The target was the 60S ribosomal protein L27 from Microsporidia.

Target sequence: MLFEENTIVVVLKGRFAGKKGIVVSVSEDKNRYTVIGIEKMPKPVKEDMNEKLKQKFLKMKTFIKTYNGGHILATRFKSDIKLSGIDFAKLTSAEERKKVSELVKNTFDNAIKQKKSPWLFSKLKI

Starting nanobody, numbered sequentially along its chain: EVQLVESGGGLVQAGGSLRLSCVASGIPRHVKAYAWYRQPPGNERDWVATIAGSRIIYADSVKGRFTVSRDNAKNTLYLQMNSLEPEDTATYYCWDLIQGIWGQGTLVTVSS

The predicted pose of the binder on its target:
Amino acid sequence: MLFEENTIVVVLKGRFAGKKGIVVSVSEDKNRYTVIGIEKMPKPVKEDMNEKLKQKFLKMKTFIKTYNGGHILATRFKSDIKLSGIDFAKLTSAEERKKVSELVKNTFDNAIKQKKSPWLFSKLKI
Amino acid sequence: EVQLVESGGGLVQAGGSLRLSCVASGIPRHVKAYAWYRQPPGNERDWVATIAGSRIIYADSVKGRFTVSRDNAKNTLYLQMNSLEPEDTATYYCWDLIQGIWGQGTLVTVSS
């Protein structure tokens, strides 16, 4: 099954099975798909939490992972989130992966504020 | 709303077999995709297997020993577990990948 860049997908295999993401890179042979996605949405904070715990609850966790096409499920949705200046083919070093992960997290934080791609950030439902 | 109930867990000797069931109520209107997860005592949840349409995908640690099947008429997902090892001890959950809903879990204990 072939997926275009910007397709919103559900992961079917591994640690992130059940999580939503965006296809951001497709290999030349169309067999490998790099996905950025949401591991954990921010949690509601409680009135009696200390400030350190509140900050942990407010953090979104993201992931970047490459999948075989049979290990992701395409949805009908396409992303309207722009990821300019990121070269996902150069994610071989830990330093580069950390830098890109911060850019993805910031991009997703901004997309939520701008109400872009709302399906990506909500529970899966029809 | 979809609700999931797992059953079939219990105590079994190493080398033995168990069949787990997950009954889904409230039929979703979208593509049905389900997964089995397990949580060993004191550890994080591990993915076990996924069924989505005709695709069935297994974690390497269970491939060849576990089989997923379903009965659409009964809205039931099955996990047949053979050649059980003590490392398979965990609470097993089914998960509706589309609705993002867990079952309550069923405990499997494999003794040596």

All structures and binding effects described here were computed, not measured.

The first mutant changed the nanobody's Arg55 to Tyr in CDR2 and Ile98 to Phe in CDR3. As I read the prediction, the pair was a loss for binding relative to the starting design, which remained the reference. Arg55 had hydrogen-bonded to the target backbone at Gly70 and Ile72, while Ile98 only grazed the target's Leu73 and Leu124. The mutant could not be placed with confidence. Losing arginine's hydrogen bonds may have mattered, though the two mutations could not be separated.

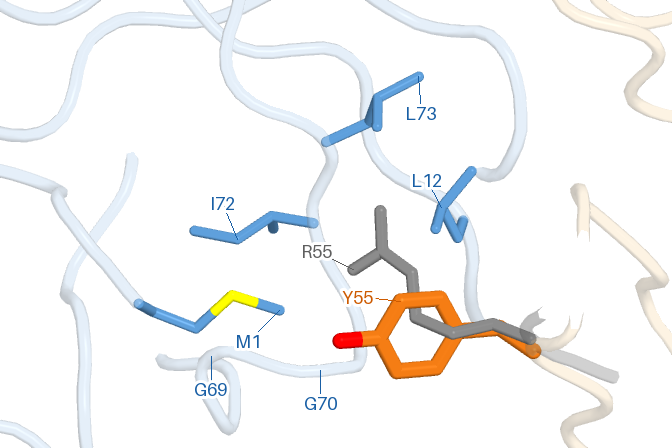
Arg55 to Tyr beside target Gly69, Gly70 and Ile72, with the old side chain gray, the new one orange and target residues blue. In every panel, a dashed line is a polar contact in that particular model; a bond that most other predictions lack is treated as absent in the text.

The next mutant combined Arg55 to Trp with Trp95 to Tyr in CDR3. Against the target, it was predicted to perform worse than the reference. Trp95 had only brushed the target's Gly18, and no reliable pose emerged. Both unfavorable mutants had put an aromatic ring at position 55, suggesting that a ring could not replace arginine's long reach and multiple hydrogen-bond donors.

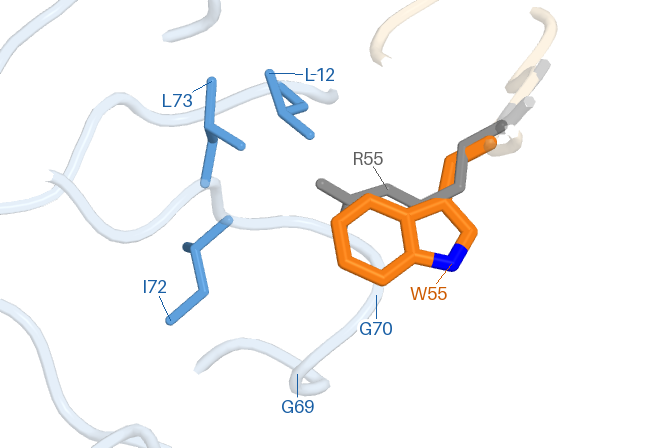
Arg55 to Trp near target Gly69, Gly70 and Ile72.

With Arg29 to Trp in CDR1 and Ile98 to Met, the binder was expected to grip the target about the same, so the reference was kept. Neither residue at position 29 made a steady contact. Met98 still grazed the target's Leu73, though no longer Leu124, so one flexible, greasy side chain seemed to stand in adequately for the marginal isoleucine.

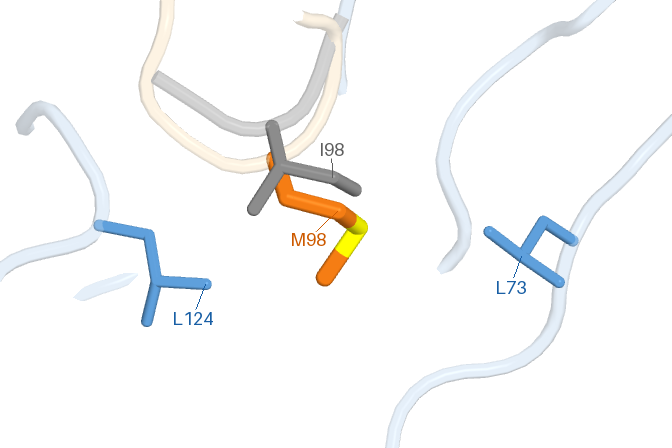
Ile98 to Met with target Leu73 and Leu124.

For Leu97 to Gly, alone in CDR3, the computed verdict was weaker binding than the reference. Leu97 had rested against the target's Val10, Leu12 and Gly18, and the mutant's pose was uncertain. Glycine has no side chain to cover this nonpolar patch and also loosens a loop, either of which could explain the loss.

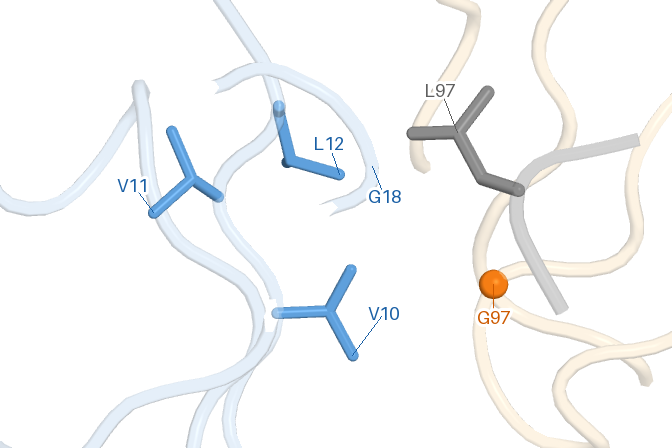
Leu97 to Gly with target Val10, Val11, Leu12 and Gly18.

To my eye, Ile98 to Tyr with Gln99 to Val was a predicted loss for binding. Both original CDR3 residues had made only glancing contacts, Ile98 with the target's Leu73 and Leu124, and Gln99 with Leu124 and Lys125. The mutant found no dependable pose, and such faint contacts did little to explain why.

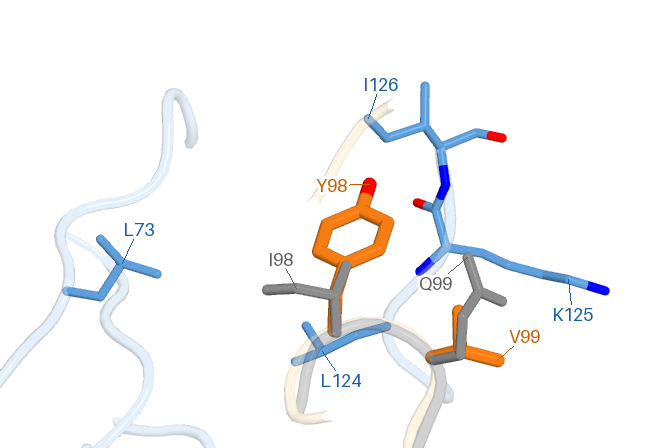
Ile98 to Tyr and Gln99 to Val, laid onto the earlier design's pose near target Leu73, Leu124, Lys125 and Ile126.

The mutant carrying Thr50 to Leu in CDR2 and Ile98 to Asp performed far worse than the reference in the prediction. Thr50 had both packed against the target's Leu12 and hydrogen-bonded to its backbone. Leucine is larger and lacks the hydroxyl, while aspartate brought a charge to a position beside target leucines. Either could have contributed, and no trustworthy pose was available to show which.

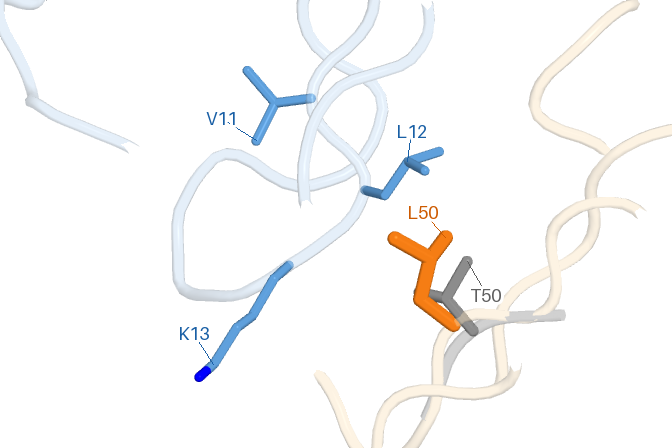
Thr50 to Leu, laid onto the earlier design's pose beside target Val11, Leu12 and Lys13.

With Ile57 to Leu in CDR2 and Leu97 to Arg, the binder's modelled grip was far worse, and its placement became unclear. Ile57 had lain against the target's Leu12, Lys13 and His71, and Leu97 against Val10, Leu12 and Gly18. Burying arginine's charge on a nonpolar patch seemed a likelier problem than exchanging isoleucine for its isomer, but this mutant isolated neither.

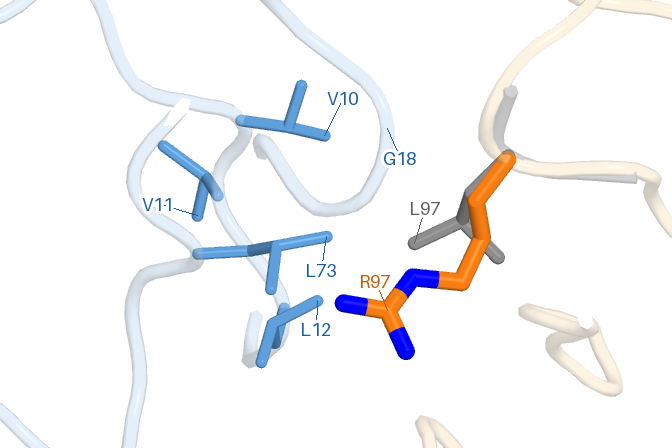
Leu97 to Arg, laid onto the earlier design's pose near target Val10, Leu12 and Gly18.

For His30 to Tyr in CDR1, the predicted binding was essentially unchanged, and the mutation was not kept. Neither histidine nor tyrosine touched the target consistently, so the larger ring apparently had nothing to gain or disturb.

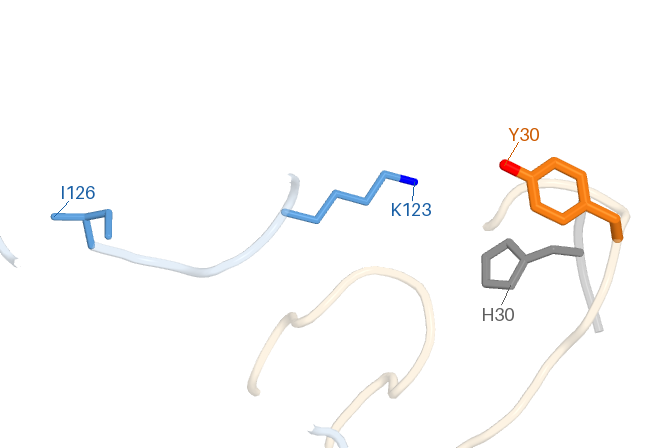
His30 to Tyr with target Lys123 and Ile126.

The way I see it, Ile57 to Glu was a computed loss for binding. The isoleucine's packing against the target's Leu12, Lys13 and His71 gave way to an uncertain pose. A nearby lysine might seem to invite an acid, but much of a lysine side chain is hydrocarbon, and this spot probably needed nonpolar contact more than an opposite charge.

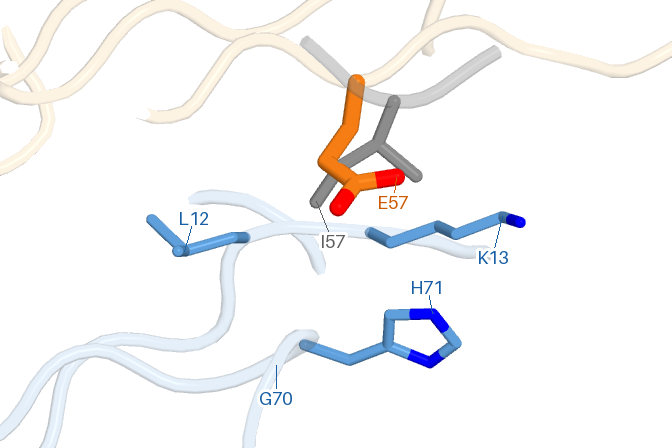
Ile57 to Glu among target Leu12, Lys13, Gly70 and His71.

Against the target, the mutant with Thr50 to Lys and Ala52 to Thr was predicted to fare far worse than the reference. Both original CDR2 residues had sat against the target's Leu12, with Thr50 also bonding to its backbone. The mutant had no convincing pose. Both replacements were larger, so crowding around Leu12 was a plausible cause, as was losing the hydroxyl at position 50.

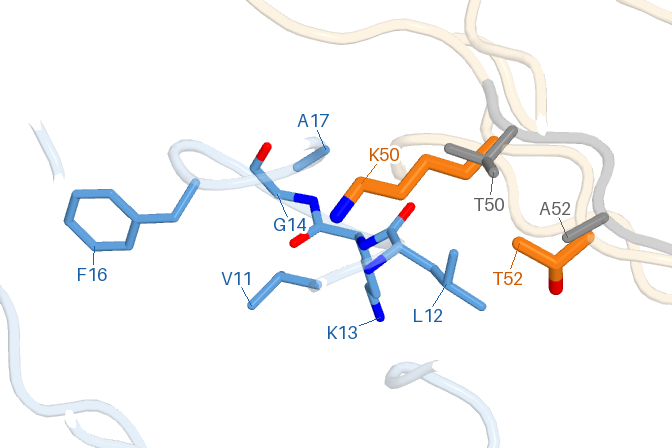
Thr50 to Lys and Ala52 to Thr, laid onto the earlier design's pose near target Leu12, Lys13 and Gly14.

With His30 to Asp and Gly100 to Glu in CDR3, the binder was predicted to grip the target better, and this mutant became the reference. Position 30 made no steady contact before or after. Gly100 had made none either, but Glu100 formed a salt bridge with the target's Lys20, packed against Lys123 and hydrogen-bonded to the backbone of Leu124. An acid suits such lysine-rich surroundings. The contacts pointed to Glu100, although a contribution from Asp30 could not be excluded.

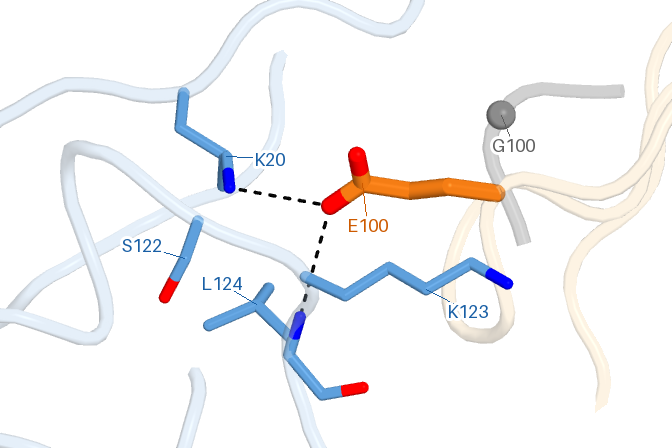
Gly100 to Glu with target Lys20, Ser122, Lys123 and Leu124.

For Ile57 to Arg, the computed call was binding greatly weakened relative to the new reference. Isoleucine had packed on the target's Leu12, Lys13 and His71, whereas the arginine mutant could not be positioned reliably. Repulsion from Lys13 may have played a part, but since glutamate had also hurt, the simpler inference was that this position disliked charge of either sign.

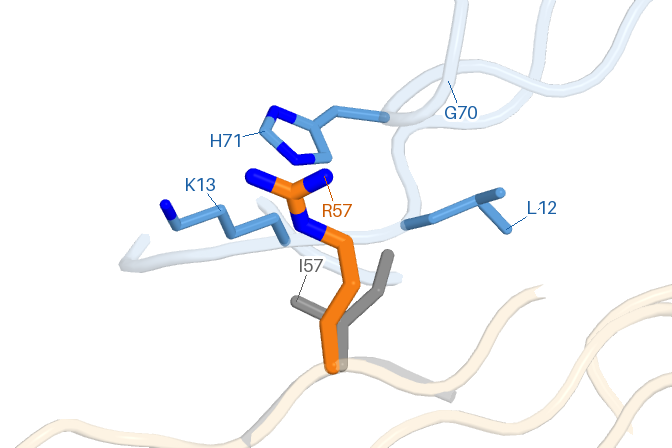
Ile57 to Arg, laid onto the earlier design's pose beside target Leu12, Lys13 and His71.

In my reading, Leu97 to Phe was a predicted gain for binding, and it joined the reference. In the preceding reference, Leu97 had packed on the target's Val10 and Gly18, while Phe97 reached Leu12 as well. The binder's Ile57 lost its own contact with Leu12 at the same time. A broad ring probably covered this nonpolar patch more fully, consistent with the poor results of the mutants carrying glycine or arginine here.

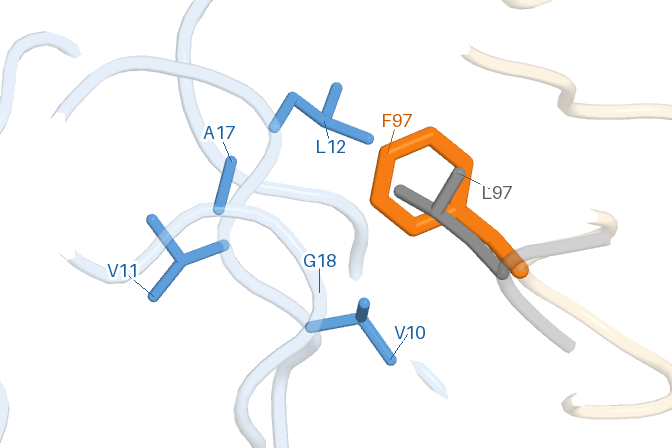
Leu97 to Phe with target Val10, Leu12, Ala17 and Gly18.

The mutant with Ile57 to Leu and Ile98 to Leu performed better than the reference in the prediction, and both mutations were carried forward. Ile57 had been touching the target's Lys13 and His71, and Leu57 kept His71 while trading Lys13 for Leu12. Position 98 packed on the target's Ile126 both before and after. Moving a side-chain branch may have refined the fit, though neither mutation could claim the credit alone. The result also made Arg97 the stronger suspect in the earlier mutant containing Leu57.

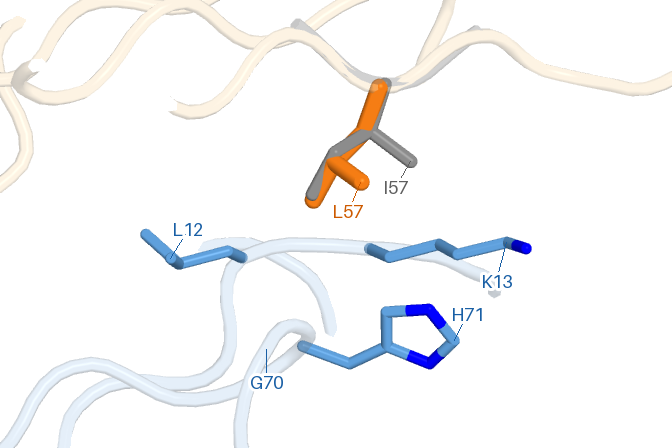
Ile57 to Leu among target Leu12, Lys13, Gly70 and His71.

With Arg29 to Gly and Ile101 to Phe in CDR3, the binder's expected grip was far worse. In this reference, unlike the starting design, Arg29 packed on the target's terminal Ile126 and hydrogen-bonded to its backbone. Gly29 kept neither contact. Phe101 lost the isoleucine's light touch on target Lys123, and the binder's Glu100 stopped packing on Lys20. Arg29 may have grown important as the interface changed, although Phe101 could share the blame.

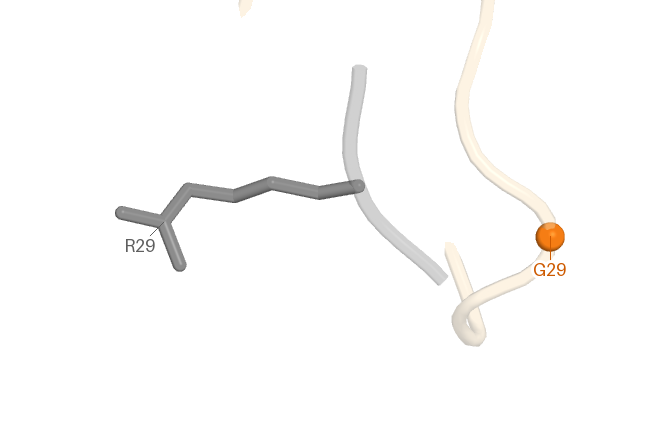
Arg29 to Gly, with the old binder laid onto the new pose and no target residue close enough to be drawn.

For Leu98 to Ile with Ile101 to Glu, the modelled verdict was weaker binding, so the reference stood. Position 98 still packed on the target's Ile126, and Glu101 turned a faint contact with Lys123 into a salt bridge. Elsewhere, however, the binder's Arg55 lost a hydrogen bond to the backbone of target Gly69. An exposed salt bridge often adds little, and this one apparently did not offset that loss or the return to isoleucine.

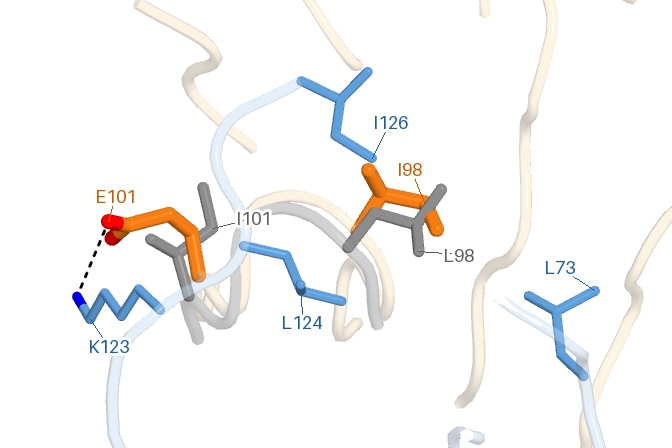
Leu98 to Ile and Ile101 to Glu with target Leu73, Lys123, Leu124 and Ile126.

As I see it, Arg29 to Tyr with Leu98 to Asp was a large predicted loss for binding. Both original residues had packed on the target's Ile126, with Arg29 also bonding to its backbone, and the mutant had no well-defined pose. Asp98 had now appeared in two strongly unfavorable mutants, suggesting that charge fitted poorly there, but it was never tested alone.

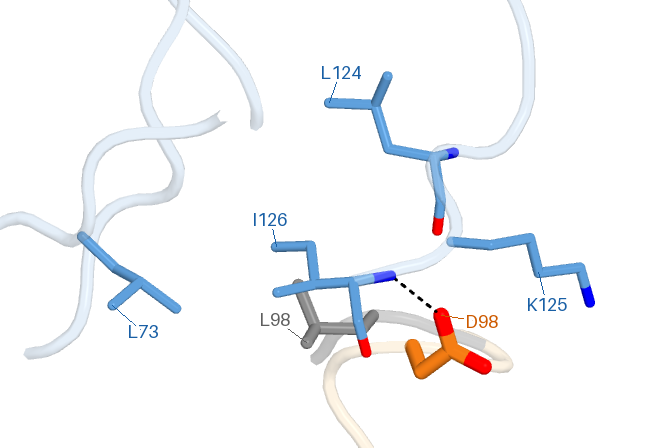
Leu98 to Asp near target Leu73, Leu124, Lys125 and Ile126.

The best design overall carried His30 to Asp, Ile57 to Leu, Leu97 to Phe, Ile98 to Leu and Gly100 to Glu. It was predicted to bind far better than the starting nanobody, with a confidently modelled interface.

Final sequence: EVQLVESGGGLVQAGGSLRLSCVASGIPRDVKAYAWYRQPPGNERDWVATIAGSRILYADSVKGRFTVSRDNAKNTLYLQMNSLEPEDTATYYCWDFLQEIWGQGTLVTVSS

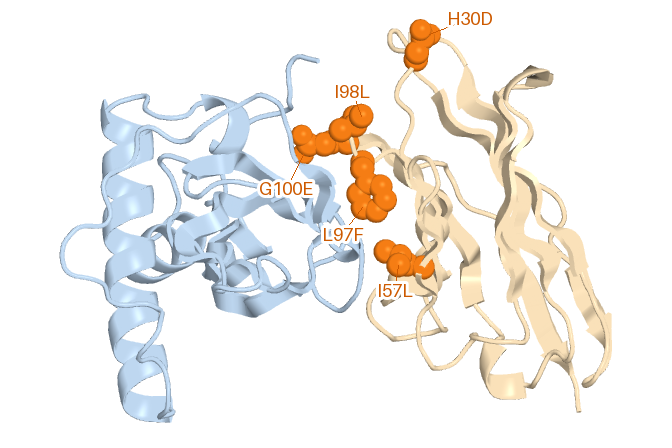
The whole final complex, with the target pale blue, the binder pale orange and the side chains that differ from the start as orange spheres.

The predictions favored a binder that closely surrounded the target's Leu12. That meant a large hydrophobic residue at binder position 97, with Phe also covering target Val10 and Gly18, and an aliphatic residue at 57, with Leu also meeting His71. Small Thr50 and Ala52 completed this packing, the threonine adding a backbone hydrogen bond. The framework residues Tyr37 and Trp47, never mutated, packed along the target loop from Lys13 to Ala17 and bonded to the backbone of Ala17 and Leu12, respectively.

Around that core, the predictions favored Arg55 to bond with the target backbone at Gly69, Gly70 and Ile72, and an acid at binder position 100 to pair with target Lys20. At the target's C-terminus, they favored Arg29 and a nonpolar Leu98 against Ile126. They argued against charge at 57 and glycine at 97. Less certainly, because the mutations came in pairs, they also disfavored charge at 97 or 98, rings at 55 or 98, larger residues at 50 and 52, and replacing Arg29 once it had engaged the target.